User: The target is 4-hydroxybenzoyl-CoA thioesterase family active site, from Cyanophyceae.

Target sequence: MQASREQKRPLEIELSFPVQTYDIDFAGIVSNIVYIRWLEDLRLALAAPYFPVQKMLENGVAPLLVKTAIEYKQPINIFDKPTGKIWMSKMKSLKWMIDAEIIVAGKVAAIAQQSGCFIALSTRRPVPIPAELSQAYLAQQ

Starting minibinder sequence: SELTEDEHKMYYELAEEWADDDDDDDSEDEKDRRLLGGIFLVANLLSFLAPDDDGADVYRQFLEYGLRELAARR

Predicted complex (target, then binder):
């Protein structure tokens, strides 16, 4: 089996997002705000094997989301069974960037990119990305 | 609340990382414009996160540092 030269997806994880009645807007499709919550769930799941929330609190740091970009390619209805994929698409010393896809029936229904940094909870100022995350990223790059 | 030299350097590094879009075709002027944008973004971030009476001072301190560093690139 020949490996493709496709881009790697470091730290990639996948979640299922069952559509609930309260996720549906008055137009009969998943509200745009619901995608933001799904992206948060994905980011926390991405980090959890290496730097879970408990460790963030113990170390006194937290990720700070600075930018979100979403393209809505296809509407999602209550009968769909969307999944989300997220990976760390770029990581520098201070800035992180994730890419994500929302997938329905094998097709990409939405794509997203989010970027940010980490802050110290005590000062609320930027700090370097925790080594547990940067080392995991470099190992899968 | 005075930013230390190490803090200035780290926050300038964040501005540089934010400005980097991996487009090798960009001219030096285009790179400088993006870096200027990164400097303002970081200055705003520092100010937004700071306590009420510290935000303007931290903004000014970092912006002055960042603009001096940007000017020194040429």
């Amino acid at each position: 089996m020949q490996a493709s030269r496709e881009q790697k997806r470091p730290l990639e994880i996948e979640l299922s997002f069952p559509v609930q009645t309260y996720d549906i807007d008055f137009a009969g499709i998943v509200s745009n705000i619901v995608y933001i919550r799904w992206l948060e769930d994905l980011r926390l799941a991405l980090a959890a094997p290496y730097f879970p929330v408990q460790k963030m609190l113990e170390n006194g740091v937290a990720p700070l989301l600075v930018k979100t970009a979403i393209e809505y390619k296809q509407p999602i209805n209550i009968f769909d069974k969307p999944t989300g994929k997220i990976w760390m698409s770029k990581m520098k010393s201070l800035k992180w960037m994730i890419d994500a896809e929302i997938i329905v029936a094998g097709k990409v229904a939405a794509i997203a990119q989010q970027s940010g940094c980490f802050i110290a909870l005590s000062t609320r100022r930027p700090v370097p990305i925790p080594a547990e995350l940067s080392q995991a990223y470099l190992a899968q790059q | 609340s005075e930013l230390t030299e190490d803090e200035h350097k780290m926050y300038y590094e964040l501005a540089e990382e934010w400005a980097d879009d991996d487009d090798d075709d960009d001219s030096e002027d285009e790179k400088d414009r993006r870096l200027l944008g990164g400097i303002f973004l970081v200055a705003n971030l520092l100010s937004f996160l700071a306590p009420d009476d510290d935000g303007a001072d931290v903004y000014r301190q970092f912006l002055e540092y960042g603009l001096r560093e940007l000017a020194a690139r040429r």

Expert: Every structure and binding outcome here is a prediction from a modelled interface, not a measurement.

User: The first candidate changes the starting binder by E13→H, L14→Y and D22→A. How does it fare?

Expert: Predicted affinity decreases sharply. Position 13 trades packing on target L94 for a hydrogen bond to target S93. Y14 keeps the target's L94 and K95 and reaches C117, but leaves P126, while A22 gives up a salt bridge to target K90. The bulkier ring and the missing charge may both contribute. The starting design remains the current lead.

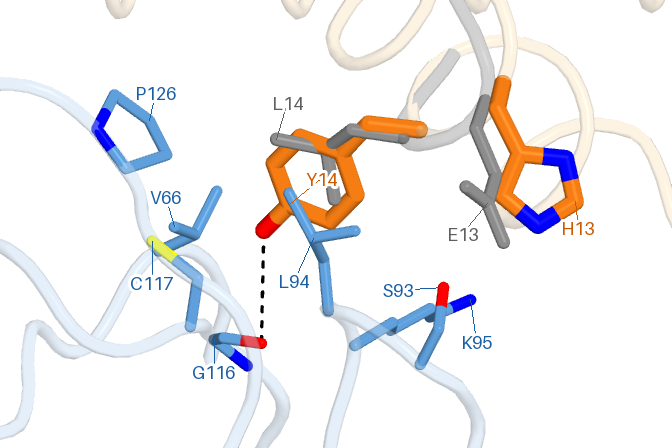
L14→Y and E13→H near target S93, L94, K95, C117 and P126, with old side chains gray, new ones orange and target residues blue. In every panel, a dashed line is a polar contact in that particular model; the text goes by what most predictions agree on, which may be fewer bonds.

User: What about L3→Q, W18→N and D22→Q?

Expert: This candidate is predicted to bind far worse, and it has no reliable bound structure. In the current lead, W18 lies against the target's V66, K95, S115 and G116. A small, polar asparagine probably cannot cover that patch, and Q22 lacks the charge to pair with target K90.

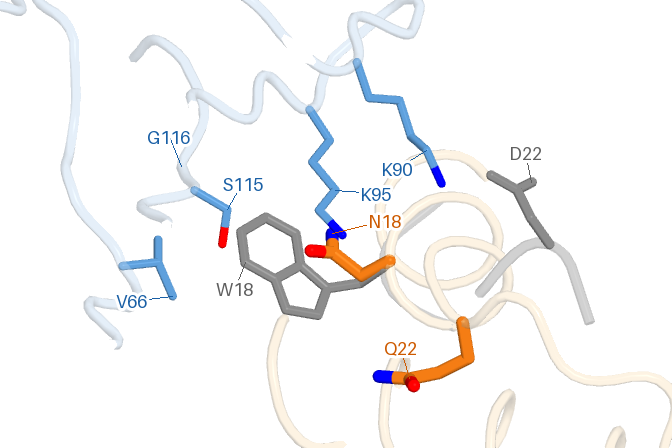
W18→N and D22→Q overlaid on the current lead's pose, with target V66, K90, K95, S115 and G116.

User: And Y11→S, W18→M and V58→I?

Expert: Predicted affinity is about unchanged, so the current lead stays. M18 keeps tryptophan's contacts except target S115, suggesting that another sizeable hydrophobic side chain can serve here. S11 loses tyrosine's packing on target R125 and P126, but binder E2, L3 and E7 make new contacts with that arginine, which may compensate. Position 58 stays peripheral.

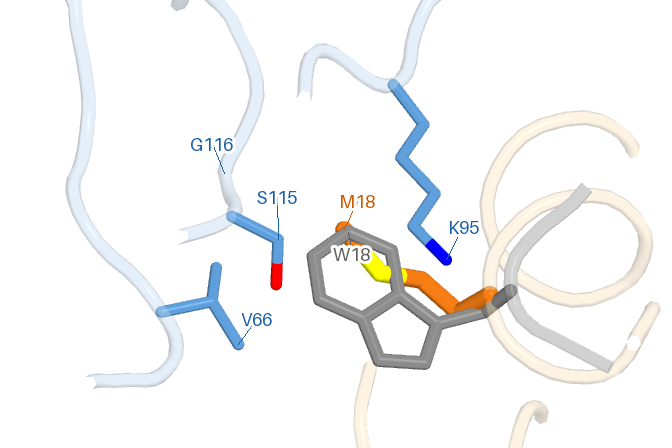
W18→M beside target V66, K95, S115 and G116.

User: What happens with Y11→Q, L14→S and L41→Y?

Expert: Together they are predicted to impair binding severely, leaving the binder's placement uncertain. L14 normally rests on the target's L94, K95 and P126, and L41 on its V66. Serine would strip hydrophobic surface from the middle of the interface, a plausible cause, though the mutations cannot be separated.

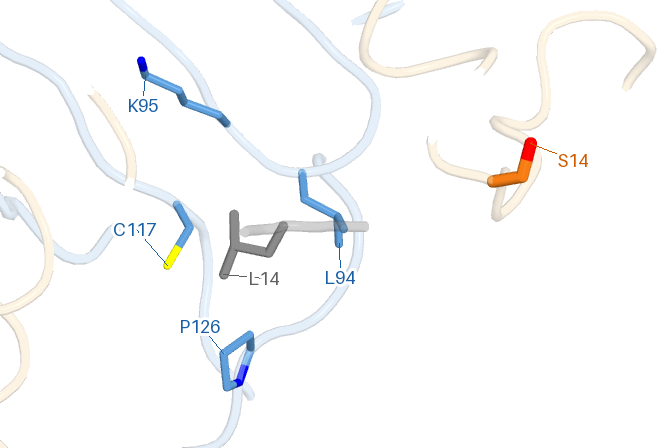
L14→S superimposed on the current lead's pose, with target L94, K95, C117 and P126.

User: How do Y11→A, E13→R, E17→K and L46→I compare with the current lead?

Expert: Predicted affinity decreases greatly, and no dependable complex emerges. The current lead's E17 hydrogen-bonds to the backbone of target S93, L94 and K95. A carboxylate can accept hydrogen bonds from backbone NH groups, whereas lysine cannot. K17 and R13 would also bring positive charge toward a lysine-rich target loop, so repulsion is likely.

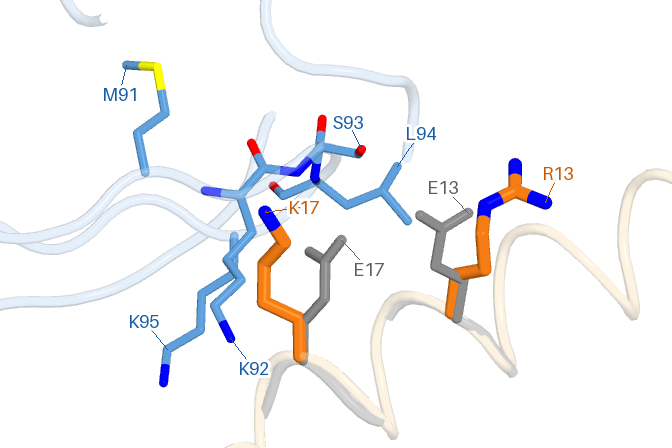
E17→K and E13→R overlaid on the current lead's pose, beside target M91 through K95.

User: Next is S1→Q, D20→G, D22→P and L49→M.

Expert: It is predicted to bind worse. The binder's acidic loop loses its salt bridges, from D20 to target K92 and from D22 to target K90. M49 still sits against target L64 and R124, but without the backbone hydrogen bond to the latter. The lost charge pairing seems the simplest explanation.

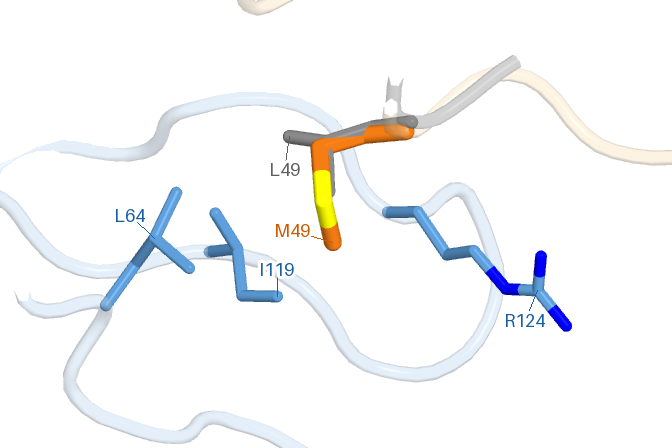
L49→M with target L64, I119 and R124.

User: What do L3→P, L14→F, D22→G and L49→A do?

Expert: They are predicted to impair binding greatly. F14 keeps leucine's partners and adds target C117, and P3 settles against target R125. However, the short A49 no longer reaches target L64, and the salt bridges from binder D22 and E7 to target K90 and R125 disappear. Those losses apparently outweigh the new contacts.

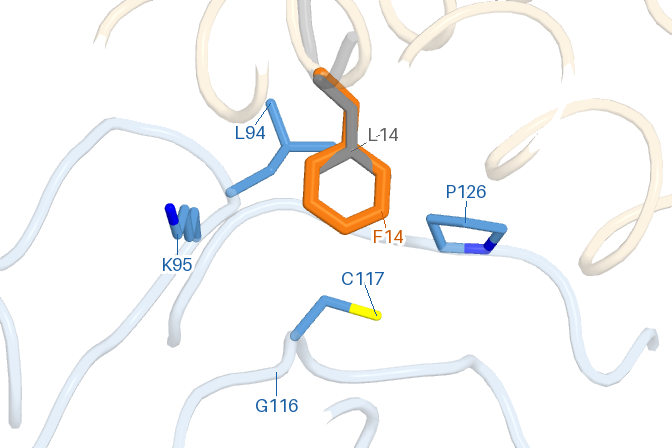
L14→F among target L94, K95, G116, C117 and P126.

User: Suppose the mutations are M10→Q, E17→S, L46→K and L49→K.

Expert: Predicted affinity decreases steeply, with no trustworthy bound arrangement. In the current lead, M10 touches the target's L94, V127 and P128, L46 its P126, and L49 its L64 and R124. Polar or positive replacements probably suit this hydrophobic, arginine-flanked surface poorly, and serine may be too short to reproduce E17's hydrogen bonds.

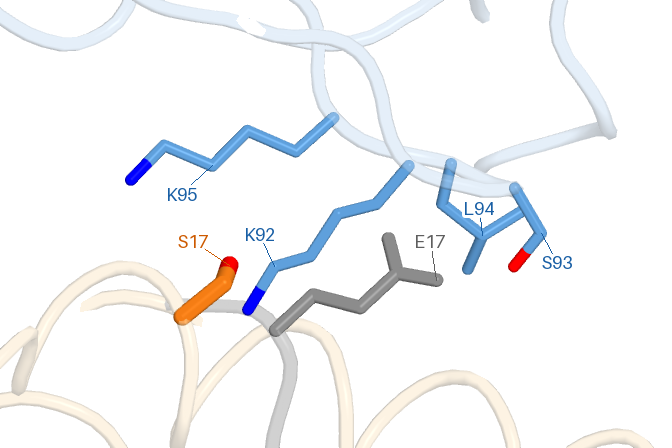
E17→S with target K92, S93, L94 and K95.

User: How about E13→S, D22→E and L41→R?

Expert: This combination is predicted to bind worse. S13 only grazes target L94, and R41 only grazes target V66, where the original residues fit closely. E22 keeps its negative charge yet loses the salt bridge to target K90, which suggests that geometry matters as well as charge.

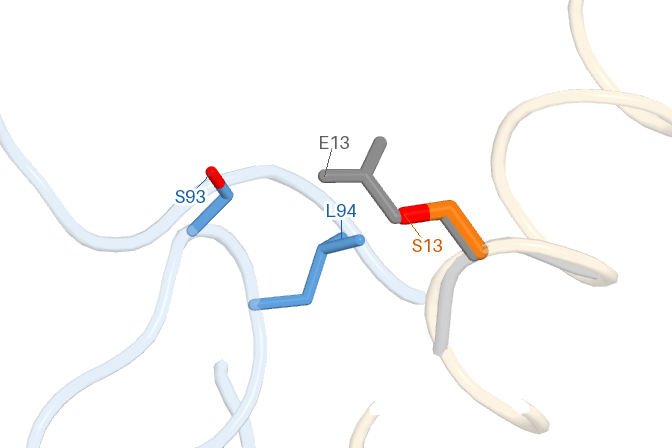
E13→S next to target S93 and L94.

User: And E7→R, E17→L, W18→H and L41→K?

Expert: The candidate is predicted to bind much worse and cannot be placed with confidence. R7 reverses the charge that pairs with target R125, and leucine's side chain cannot make E17's hydrogen bonds. H18 and K41 put more polar groups where the current lead covers target V66. Any of these could contribute.

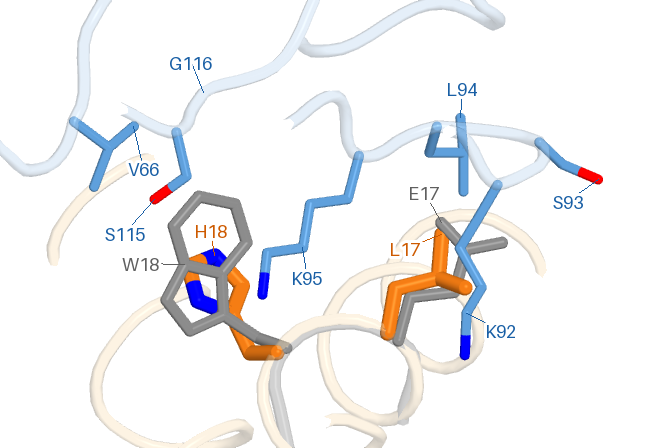
E17→L and W18→H laid over the current lead's pose, with target V66, K92 through K95, S115 and G116.

User: What is the result of E13→Q, W18→F, D29→E and F48→W?

Expert: Predicted affinity increases, and this candidate becomes the current lead with all four mutations. W48 reaches target L64, whereas F48 has no stable contact. F18 keeps the target's V66, K95 and G116, Q13 keeps its L94, and E29 stays off the interface. Binder S1 gains a hydrogen bond to target R125, while L14 slips off target K95. Extra hydrophobic cover from W48 may help, but no mutation can be credited alone.

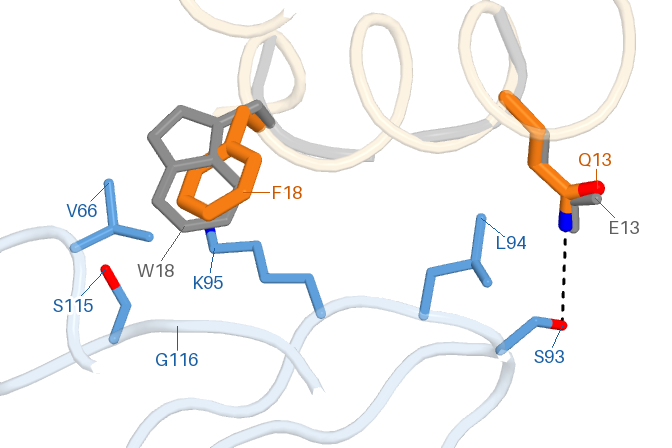
W18→F and E13→Q with target V66, S93, L94, K95, S115 and G116.

User: From that design, what about Q13→L, L14→M, F18→T and L41→M?

Expert: These are predicted to impair binding heavily, and the bound structure becomes uncertain. Threonine is small and branched close to the backbone, so it probably cannot replace F18's ring against target V66, K95 and G116. Flexible methionines at 14 and 41 may loosen the neighbouring packing too.

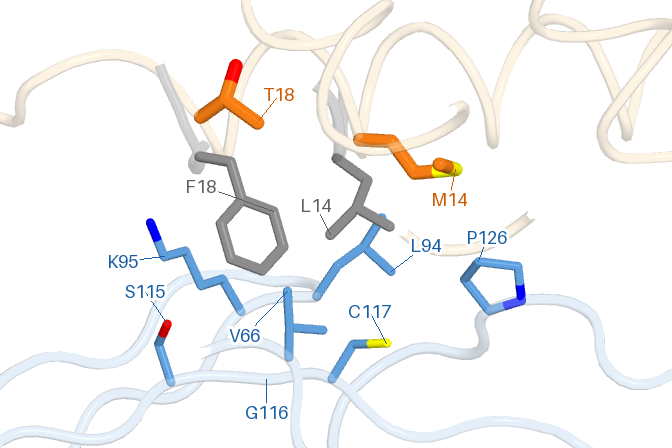
L14→M and F18→T overlaid on the current lead's pose, with target V66, L94, K95, G116, C117 and P126.

User: How does M10→L, W48→R, L49→M and V58→T turn out?

Expert: It is predicted to bind about as well as the current lead, which stays. L10 retains target L94 and P128 but not V127, and M49 retains packing on target L64 and R124 without the backbone hydrogen bond. R48 merely brushes target L64, so W48's contact there does not appear essential.

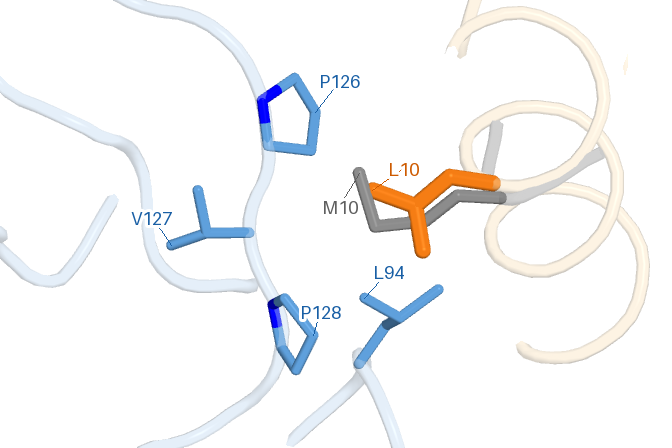
M10→L beside target L94, P126, V127 and P128.

User: What about S1→V, F40→R, L45→I and E64→R?

Expert: Predicted affinity holds roughly steady, and the mutations are not kept. Binder positions 40 and 64 have no lasting target contact before or after, which may be why arginine is tolerated there. Position 45 shifts from target L64 to V66. V1 loses the hydrogen bond to target R125, while binder L14 and L49 pick up target K95 and I119, respectively.

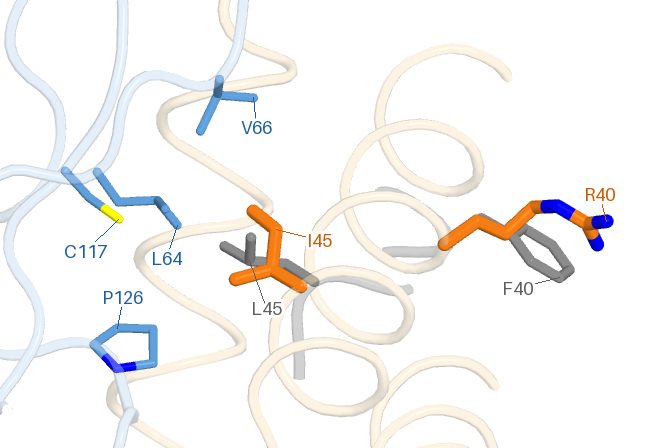
L45→I and F40→R with target L64, V66, C117 and P126.

User: And L3→K, Q13→H, E17→D and L41→F?

Expert: There is a large decrease in predicted affinity. D17 still hydrogen-bonds to the backbone of target L94 and K95 and adds a bond to K92, but loses the target's S93 and the packing on L94. H13 also draws back from target L94, while F41 stays on target V66. The shorter acid may fit this loop less well, though the other mutations could share the blame.

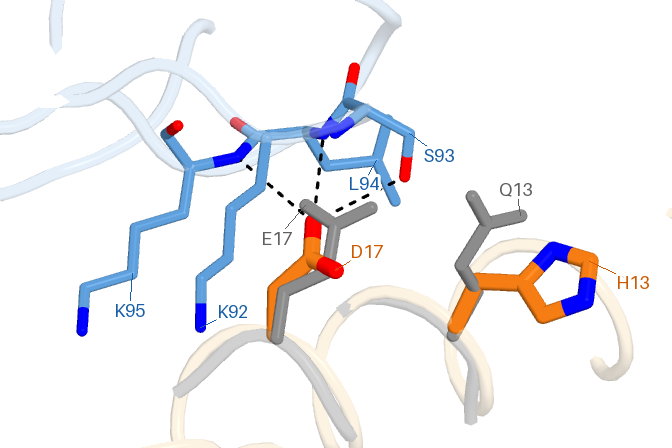
E17→D and Q13→H against target K92, S93, L94 and K95.

User: What follows from E7→R, L41→I and L45→I?

Expert: The set is predicted to impair binding. R7 replaces a salt bridge to target R125 with a nearby like charge, which is probably repulsive. I41 scarcely reaches target V66, so leucine's shape may matter there, whereas I45 keeps its contact with target L64.

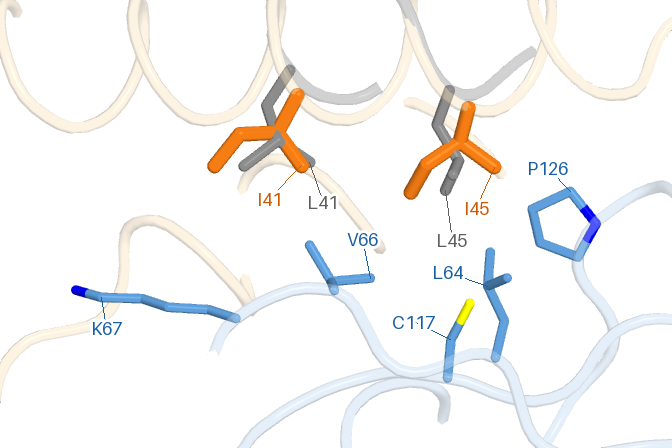
L45→I and L41→I near target L64, V66, K67, C117 and P126.

User: How do Y11→F, Q13→E and E17→R fare?

Expert: They are predicted to make binding far worse, with no convincing placement on the target. Glutamate at 13 is already present in the starting design, and F11 keeps an aromatic ring. Suspicion therefore falls mainly on R17, which swaps a hydrogen-bond acceptor for a positive group beside target K92 and K95.

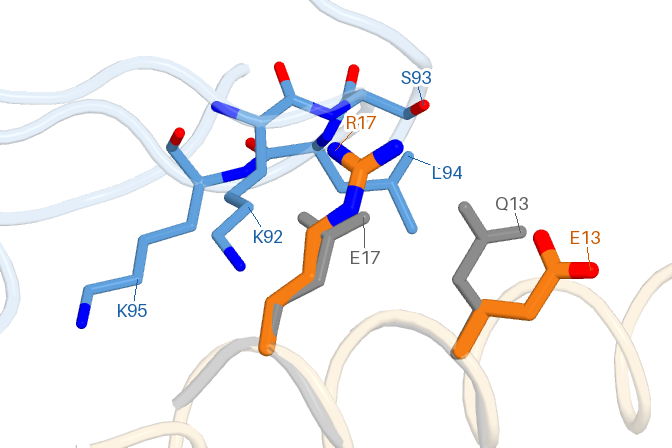
E17→R and Q13→E superimposed on the current lead's pose, with target K92 through K95.

User: What about S1→Y, Y11→F and L49→Y?

Expert: Predicted affinity decreases sharply. Y1 keeps a hydrogen bond to target R125, and F11 preserves the packing on target R125 and P126. Y49 still meets target L64 and R124 but loses its backbone hydrogen bond, and binder W48 comes off target L64. Crowding is possible, but these modest contact changes do not explain so large a drop.

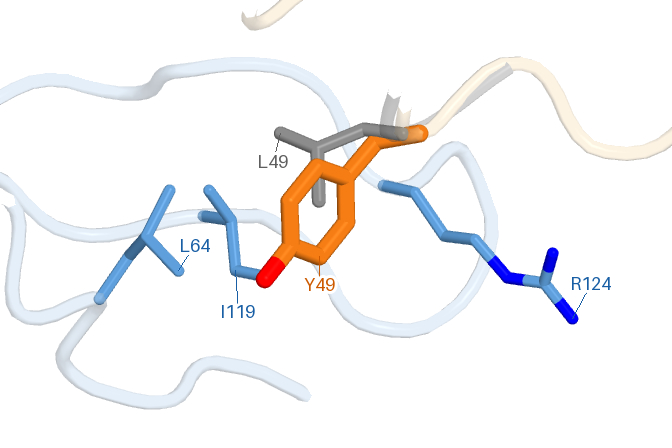
L49→Y beside target L64, I119 and R124.

User: And E2→P, H8→L and Y11→S?

Expert: These are predicted to improve binding, and all three enter the current lead. S11 gives up tyrosine's packing on target R125 and P126. That arginine now has backbone hydrogen bonds with binder S1 and P2, replacing S1's earlier bond, and lies against binder L3 and E7. L8 makes no stable contact.

A similar rearrangement accompanies the earlier Y11→S, so removing the ring may let the binder's N-terminus close around the arginine. That earlier candidate shows no predicted gain, however, so serine cannot take sole credit.

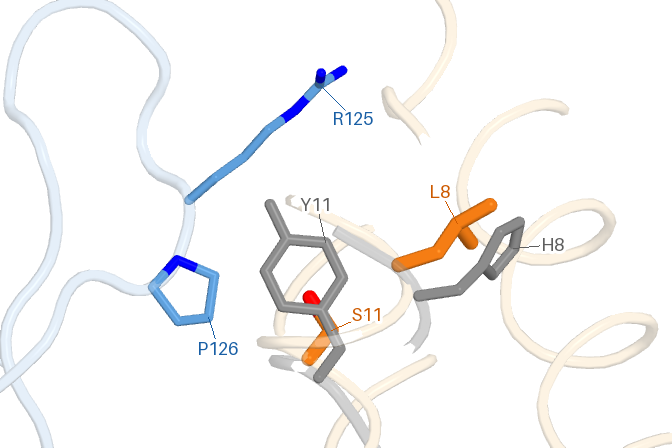
Y11→S and H8→L with target R125 and P126.

User: Which design is best overall?

Expert: The current lead, which carries E2→P, H8→L, Y11→S, E13→Q, W18→F, D29→E and F48→W. It is predicted to bind far better than the starting design, and its interface is modelled with confidence.

Final sequence: SPLTEDELKMSYQLAEEFADDDDDDDSEEEKDRRLLGGIFLVANLLSWLAPDDDGADVYRQFLEYGLRELAARR

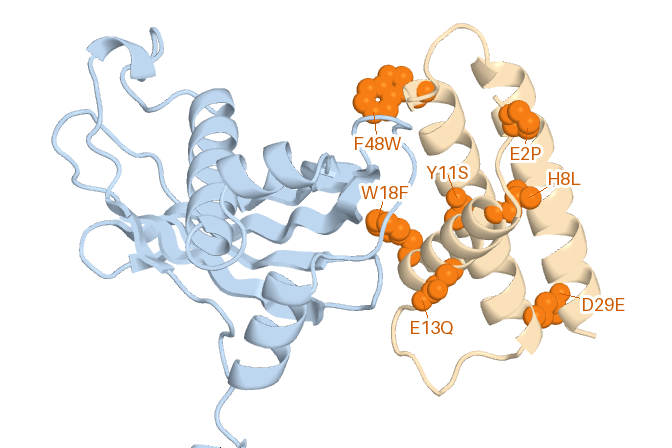
The whole final complex, with the target pale blue, the binder pale orange and side chains that differ from the start as orange spheres.

User: What does this target want from a binder?

Expert: The predictions favor a hydrophobic centre bordered by acids, though each preference is inferred from mutations made in groups. Binder E17 engages the backbone of target S93 through K95, and every candidate that replaces it, even with aspartate, is predicted to bind far worse. Binder E7, D20 and D22 pair with target R125, K92 and K90, respectively.

In the centre, they favor leucine at 14, against target L94, K95, C117 and P126, and a large hydrophobic residue at 18, over target V66 and G116. Phenylalanine, tryptophan and methionine all appear workable at 18. Binder L41, L45, L46 and L49 cover the target's V66, P126, L64 and R124, while binder M10 covers its L94, V127 and P128. Leucine at 10, isoleucine at 45 and methionine at 49 can be tolerated, and serine at 11 may leave room for the N-terminus to hold target R125.

The predictions argue against positive charge at binder positions 7 and 17, against small or polar residues at 18, and against removing the aspartates at 20 and 22. They also disfavor replacing L14 or L41, and putting alanine, lysine or tyrosine at 49.